# Fitting a nanobody to a BFN domain

A surface that mixes nonpolar and charged side chains poses a chemical problem: a binder must cover the first kind without cutting the second off from water or a partner. Here that surface spans strands, helices and loops of a BFN domain-containing protein from Coriobacteriaceae.

Target: MVRVDIETIVMATGSVPSLVVLRERASEADGGSTAPLRVLSIQTGPFEAAAISRGIEGVRGPRPITHDLFISTLAALGARLERVEINRVEAPIFYSRLIIARNRSEEIALDARPSDALALAVRSNAPIYVEDDVMNRASSAQRRTDEESRDEELDRFDRFAHTVTPDDF

Starting nanobody: DVQLQASGGGSVQAGGSLRLSCVASQNISSFIGIGWYRQVPGSQRERVALIFLGRIYYAGSVEGRFTISRDNAKNSIYLQMNNLKPEDSAVYYCRAANRGDYWGQGTQVTVSS

In silico complex, binder last:
């Protein structure tokens, strides 16, 4: 498994779906490496992307949302979220699990959608891991190697950047 | 409204290095694309480096010499420019996009031979 950080959270706009961009964290043991750090994009819904973004920014609404309540429930039961693992991909679907410590010697693994797992991780400052196989398969599947694909991506960015309406907020 | 403040430009001898910085007025984790552009008088503004949906793109003329990076905690975007050449002299602009297209005011880079 490799450790990742959330780099970007996109809520759907025009031609861009809602997604979360995860970037491999540089290992201090590999300090001299010049290889590009791998990136993984996971498509999610706009409500789910907003929940993750809210957790990162520490935005508090008037009432706790489900993810806030989940963390409070763990604490009330004497448990905590130790880490999140994105452990399997069957494209385009990613699978994850919550690793919950009930006491100092016991861990419980619960299946979760990546969007929920990430929303919980940011609220508890839990580390996020991705299986190497998942990172390699997803990174390779999303990579574009020919110059025409690269130019198309750059044109897509320029088109997106020029698509502005007052109601897109 | 998003404001971008670019800095770090200056004069340097060929072969030298500069590090450009751009500070955003709000959290940059929400920006789908962040990048650096440059403009020489009499020419159109050209893309130098871009992070778009986590993918990093460089202009061929700077690949291997320039490195774009970001620090979400500091709301900052950087361009490390190494092995500078006189043809890199330009006004450098940072750009950020999400629901709008935002540009910094620019910072002058001058490379003397």

All structures and outcomes below are computed, with no experimental check. Numbering is sequential along each chain, rather than by an antibody scheme. Mutations are always in the binder, and each mutant is compared with the baseline, the best design so far.

## I to M at position 34, N to Y at position 98

I34 in CDR1 has no steady contact, and N98 in CDR3 grazes target F160. With these mutations, predicted affinity falls. No reliable pose emerges to explain why.

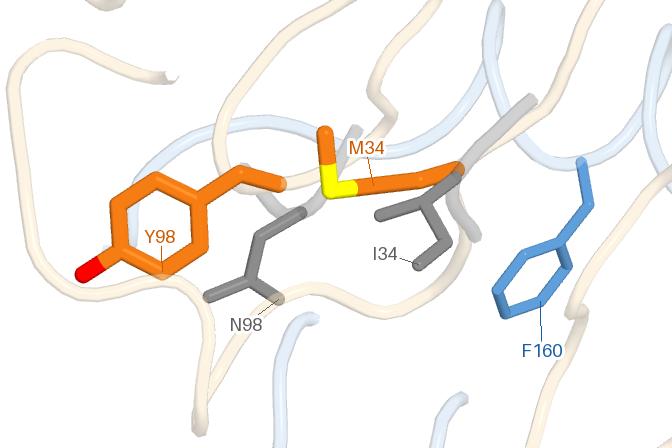
Mutations at 34 and 98 near target F160, with old side chains gray, new ones orange and target residues blue. The close-ups each come from a single predicted structure, whose polar contacts are dashed; the description keeps to bonds found in a majority of the models.

## R to Q at position 55, A to M at position 97

R55 in CDR2 hydrogen-bonds to the backbone of target Q142, while A97 touches target F157. Modelled binding worsens. The pose is uncertain, and neither mutation can be singled out.

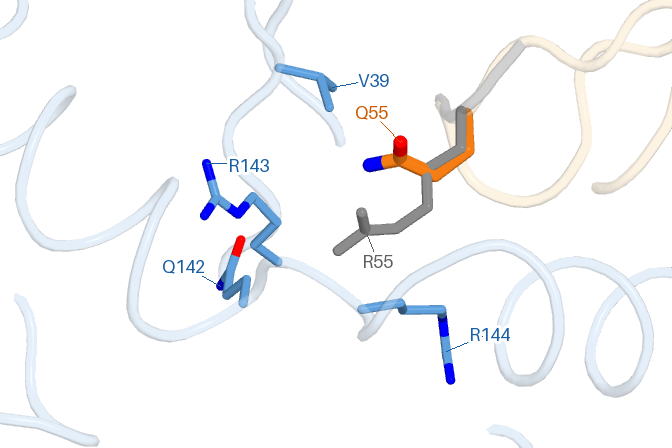
R to Q at 55 near target Q142 and R143.

## L to Y at position 50, R to G at position 95

L50 and R95 both contact target F157, and R95 forms a salt bridge with target D158. The computation gives weaker binding, without a dependable pose. Glycine cannot form that bridge, a plausible cost.

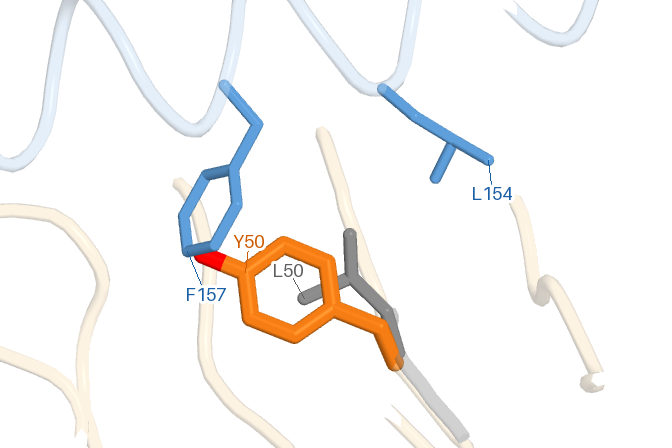
L to Y at 50, overlaid on the baseline pose, with target L154 and F157.

## F to M at position 31, L to R at position 53

F31 brushes target T8, and L53 rests against target L19. Predicted affinity drops, and the pose is unresolved. A charge may be unwelcome beside leucine, although its effect is not isolated.

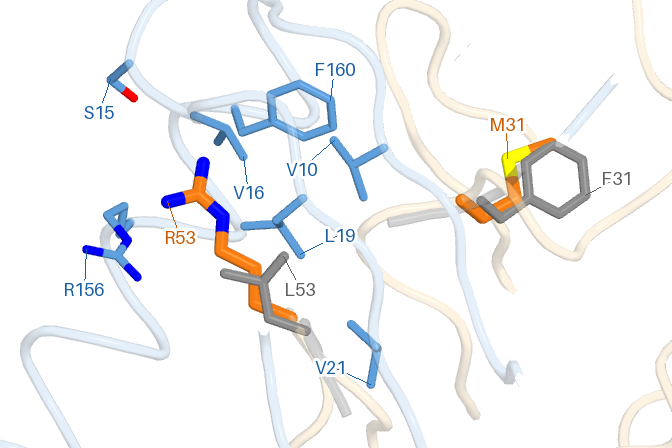
Mutations at 31 and 53, overlaid on the baseline pose, near target V10 and L19.

## F to L at position 52, L to I at position 53

F52 lies against target E153, R156 and F157, and L53 against target L19. Binding is predicted to worsen. Both replacements remain nonpolar, and no trustworthy pose accounts for the loss.

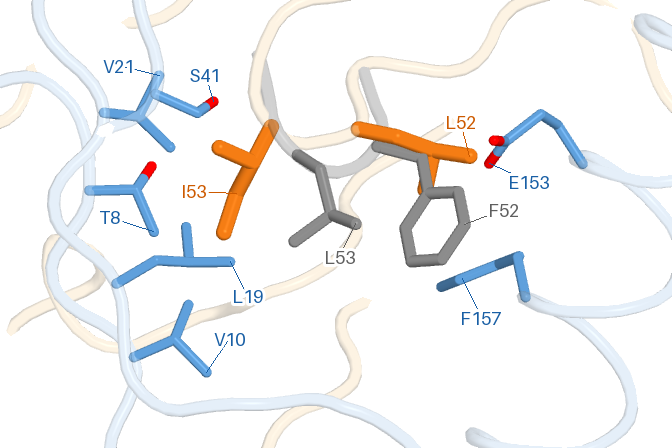
Mutations at 52 and 53, overlaid on the baseline pose, near target L19 and F157.

## F to I at position 52

Here only F52 changes, at its contact with target E153, R156 and F157. Computed binding is tighter, and this mutant becomes the baseline.

I52 contacts target F157 and F169. Binder L53 also reaches F169, and binder Y37 and R47 add contacts with target D158, though binder R70 loses its hydrogen bond to target T8. The compact, branched side chain may let this face settle better.

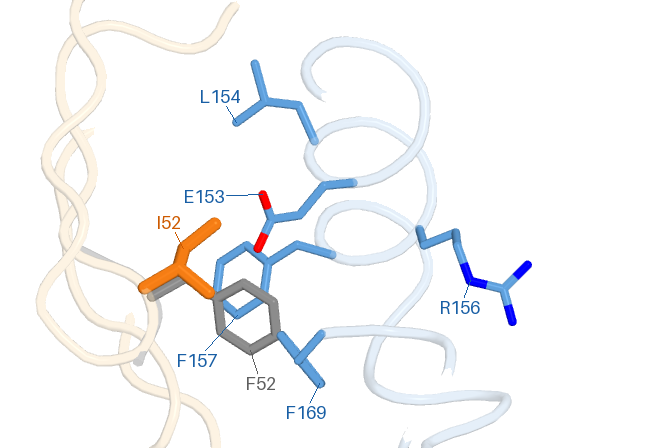
F to I at 52 with target E153, R156, F157 and F169.

## I to Y at position 32, A to V at position 97

I32 now touches target V10 and V164, and A97 touches target F157 and F160. Predicted affinity rises, so both mutations are kept.

Y32 spans target V10 and F157, V97 retains alanine's partners, and binder L53 leaves target F169. The larger side chains may fill nonpolar space better, but their contributions cannot be separated.

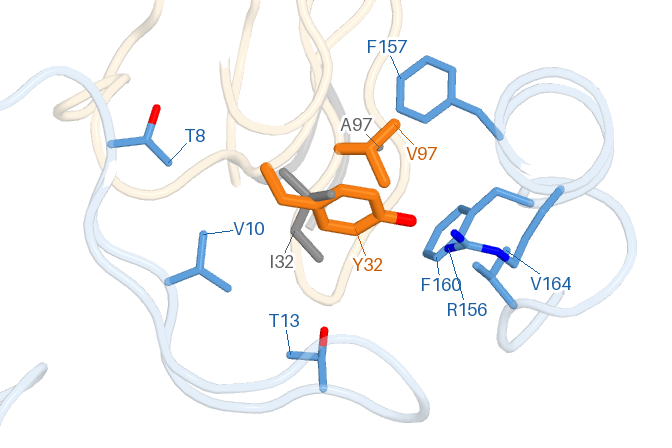
Mutations at 32 and 97 with target V10, F157 and F160.

## I to Q at position 34, L to F at position 53

I34 makes no lasting contact, while L53 meets target L19. Modelled binding worsens greatly, with no reliable pose. Glutamine might disturb the nanobody's core, or phenylalanine might crowd the interface.

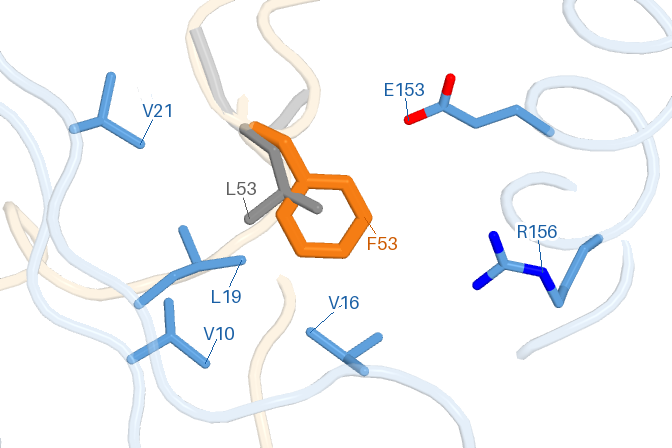
L to F at 53, overlaid on the baseline pose, near target L19 and V21.

## S to I at position 29, Y to F at position 32

S29 in CDR1 forms a backbone-to-backbone hydrogen bond with target I9, and Y32 contacts target V10 and F157. The prediction is tighter binding, and both mutations enter the baseline.

I29 keeps that bond, adds a backbone hydrogen bond to target T8, and nestles against target I6, T8, I9 and I56. Binder F31 also bonds to T8. F32 retains only V10, and binder L53 leaves target L19. Burying isoleucine plausibly helps, although the mutations are tested together.

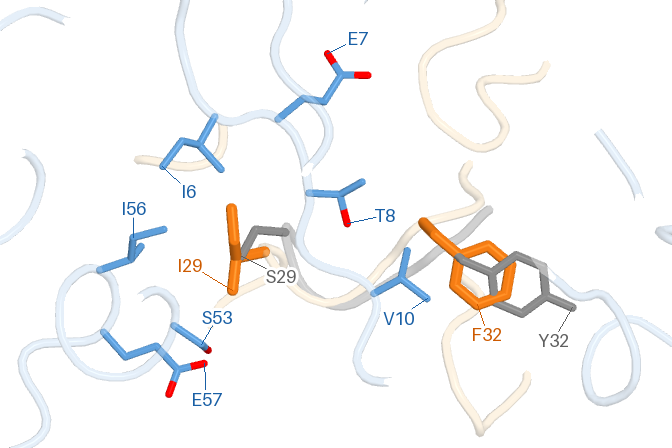
Mutations at 29 and 32 with target I6, T8, V10 and I56.

## L to Y at position 50

L50 in CDR2 now only skims target L154 and F157. With tyrosine, predicted affinity declines. Y50 does lie against L154, so the contacts leave the loss unexplained.

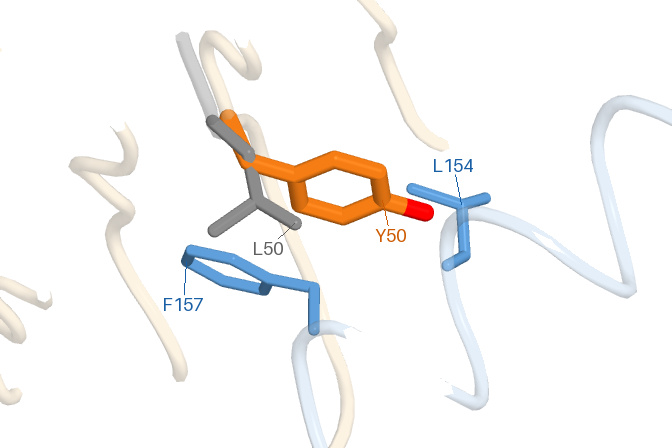
L to Y at 50 with target L154 and F157.

## I to L at position 29, R to L at position 99

I29 sits among target I6, T8, I9 and I56, while R99 in CDR3 hydrogen-bonds to the backbone of target M11. Modelled binding deteriorates sharply, and the pose is uncertain. Losing arginine's hydrogen-bonding side chain may contribute.

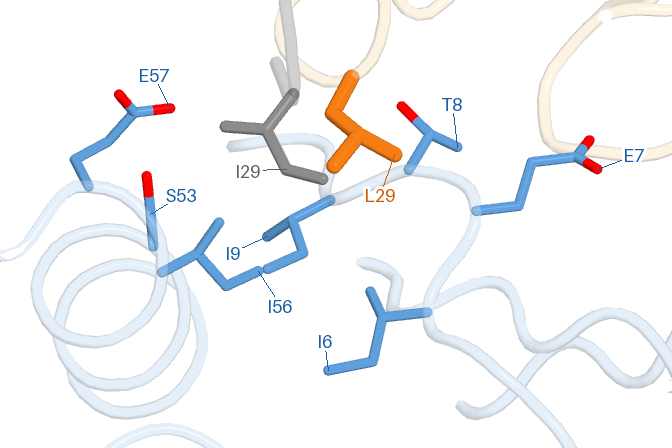
I to L at 29 near target I6, I9 and I56.

## L to G at position 53

L53 now rests on target P166 and F169. Computed binding is far weaker.

G53 merely grazes target V21 and S41, and binder N27 and R70 lose, respectively, a contact with target E57 and a hydrogen bond to target E7. Removing the side chain probably leaves a gap and loosens the loop.

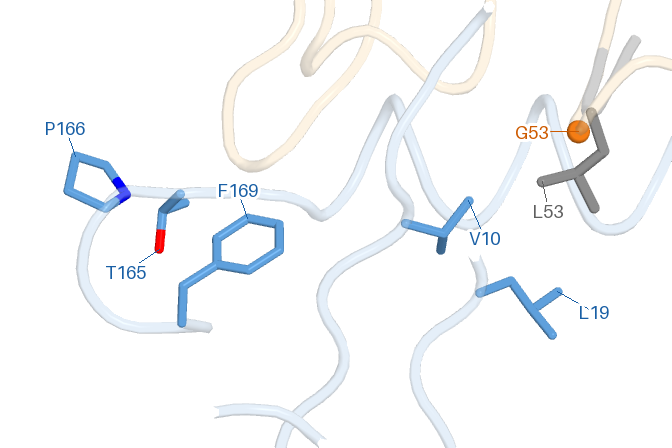
L to G at 53 with target P166 and F169.

## I to L at position 29, D to Q at position 101

I29 contacts target I6, T8, I9 and I56, while D101 brushes target A161. Predicted affinity falls.

L29 keeps the backbone bonds but trades I6 for target S53, and Q101 hydrogen-bonds to A161's backbone. Binder N27 gains a bond to target E57, while binder R70 loses its bond to target E7. Leucine's shape may fit less well, though it is never tested alone.

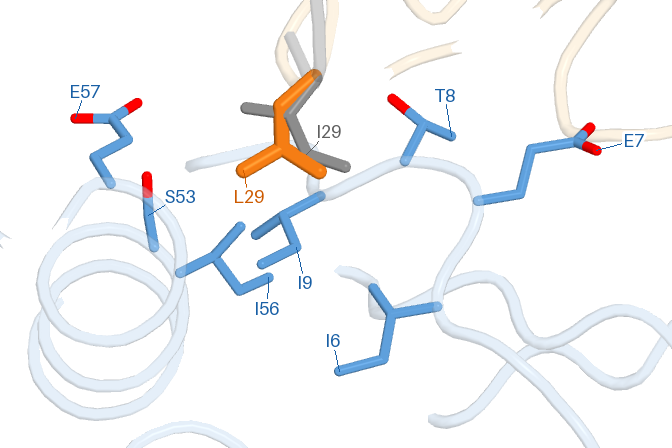
I to L at 29 with target I6, S53 and I56.

## I to D at position 56

Binder I56 in CDR2 lightly touches target R23 and P36. Modelled binding holds about steady, and the baseline is unchanged. D56 forms a salt bridge with R23, whose benefit may be offset by stripping water from both charges.

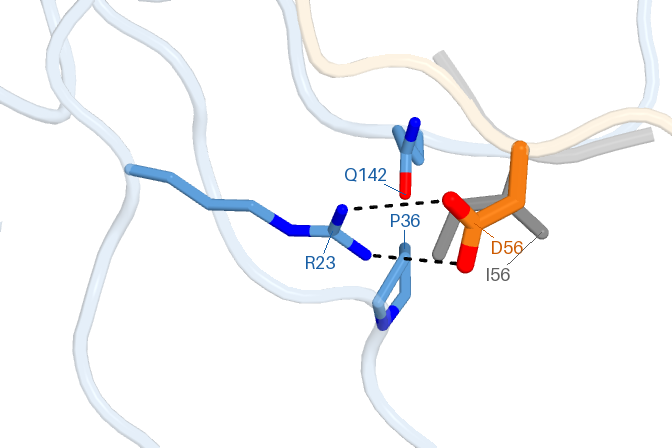
I to D at 56 with target R23 and P36.

## I to A at position 29, I to D at position 52

I29 contacts the target's strand around I9, and I52 contacts target F157 and F169. The computation gives much weaker binding and no dependable pose. Alanine removes nonpolar bulk and aspartate brings charge toward aromatic rings; either could be costly.

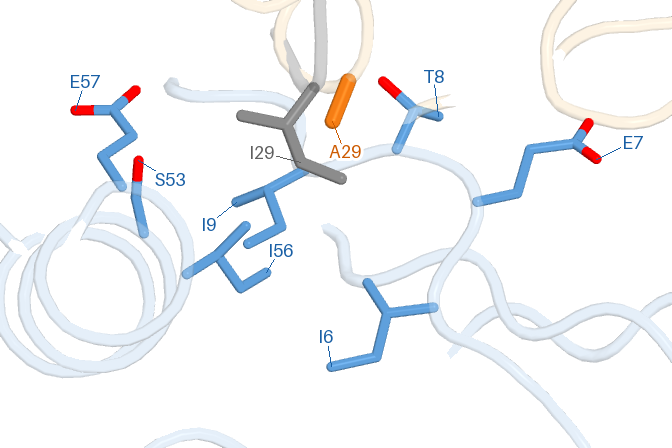
I to A at 29, overlaid on the baseline pose, near target I6 and I56.

## S to R at position 30, R to D at position 55

S30 skims target T8 and I9, and R55 skims target R23, Q142 and F169. Predicted affinity decreases.

R30 touches target M11, hydrogen-bonds to target S53 and forms a salt bridge with target E57, while D55 only brushes target S140. These contacts do not explain the decline.

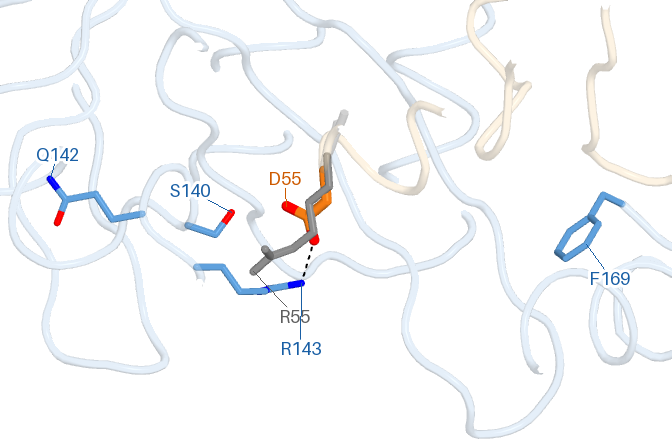
R to D at 55 with target S140, Q142 and R143.

## I to P at position 29, R to V at position 99

I29 bonds through its backbone to target T8 and I9, and R99 bonds to target M11. Modelled binding worsens severely, with the pose unresolved. Proline lacks a backbone NH and valine lacks a polar side chain, so both contacts could suffer.

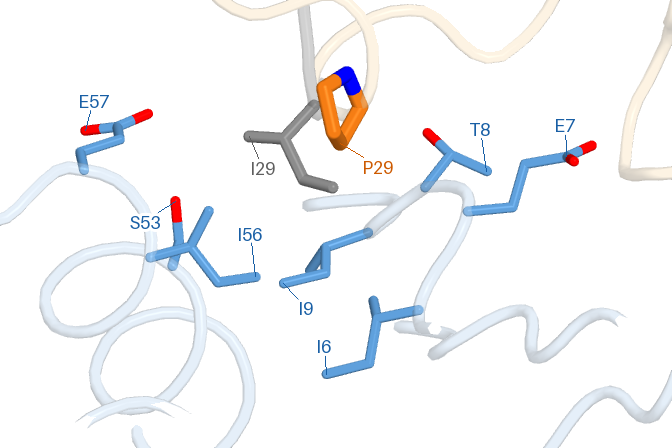
I to P at 29, overlaid on the baseline pose, near target T8 and I9.

## I to N at position 29

I29 combines backbone bonding with side-chain contacts to target I6, T8, I9 and I56. With asparagine, computed binding is far weaker.

N29 retains only the backbone bond to I9, and binder F31 loses its bond to T8. Binder E63 gains a salt bridge with target R150, without compensating. This single mutation suggests that nonpolar packing here matters greatly.

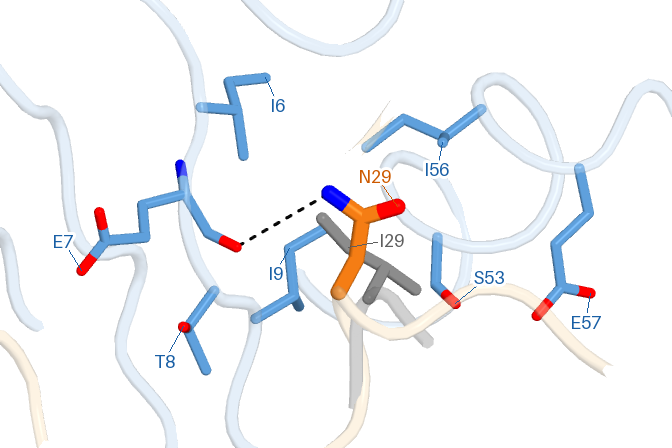
I to N at 29 with target I6, I9 and I56.

## The resulting design

The best design carries S to I at position 29, I to F at position 32, F to I at position 52 and A to V at position 97. It is predicted to bind far better than the start, with a confidently modelled interface.

Final nanobody: DVQLQASGGGSVQAGGSLRLSCVASQNIISFFGIGWYRQVPGSQRERVALIILGRIYYAGSVEGRFTISRDNAKNSIYLQMNNLKPEDSAVYYCRAVNRGDYWGQGTQVTVSS

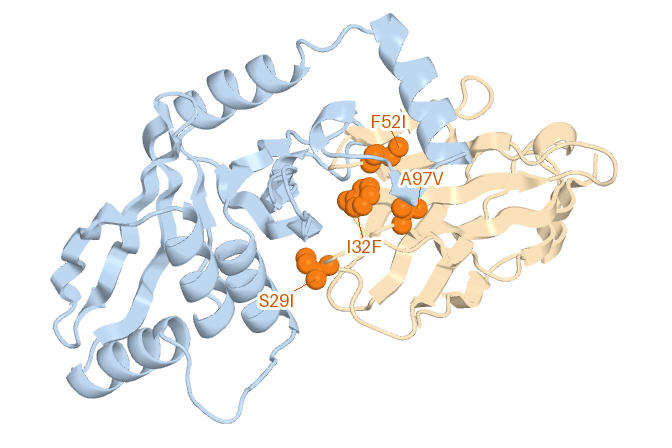
The final complex, with the target pale blue, the binder pale orange and side chains that differ from the start as orange spheres.

## What the target asks of a binder

The predictions favor isoleucine at binder position 29, with its backbone paired to the target's strand and its side chain against target I6, I9 and I56. They also favor nonpolar cover for target V10, F157, P166 and F169, supplied by binder F32, I52, L53 and V97.

Polar contacts complete the modelled interface: binder Y37, R47 and R95 meet target D158, while binder R70, N72 and R99 bond to the target's backbone. Most of these are not tested individually.

The clearest things to avoid are asparagine at binder position 29, glycine at 53 and tyrosine at 50. Paired mutants also argue, less directly, against charge at 52 or 53 and against replacing R95 or R99. An added salt bridge alone is no assurance of tighter predicted binding.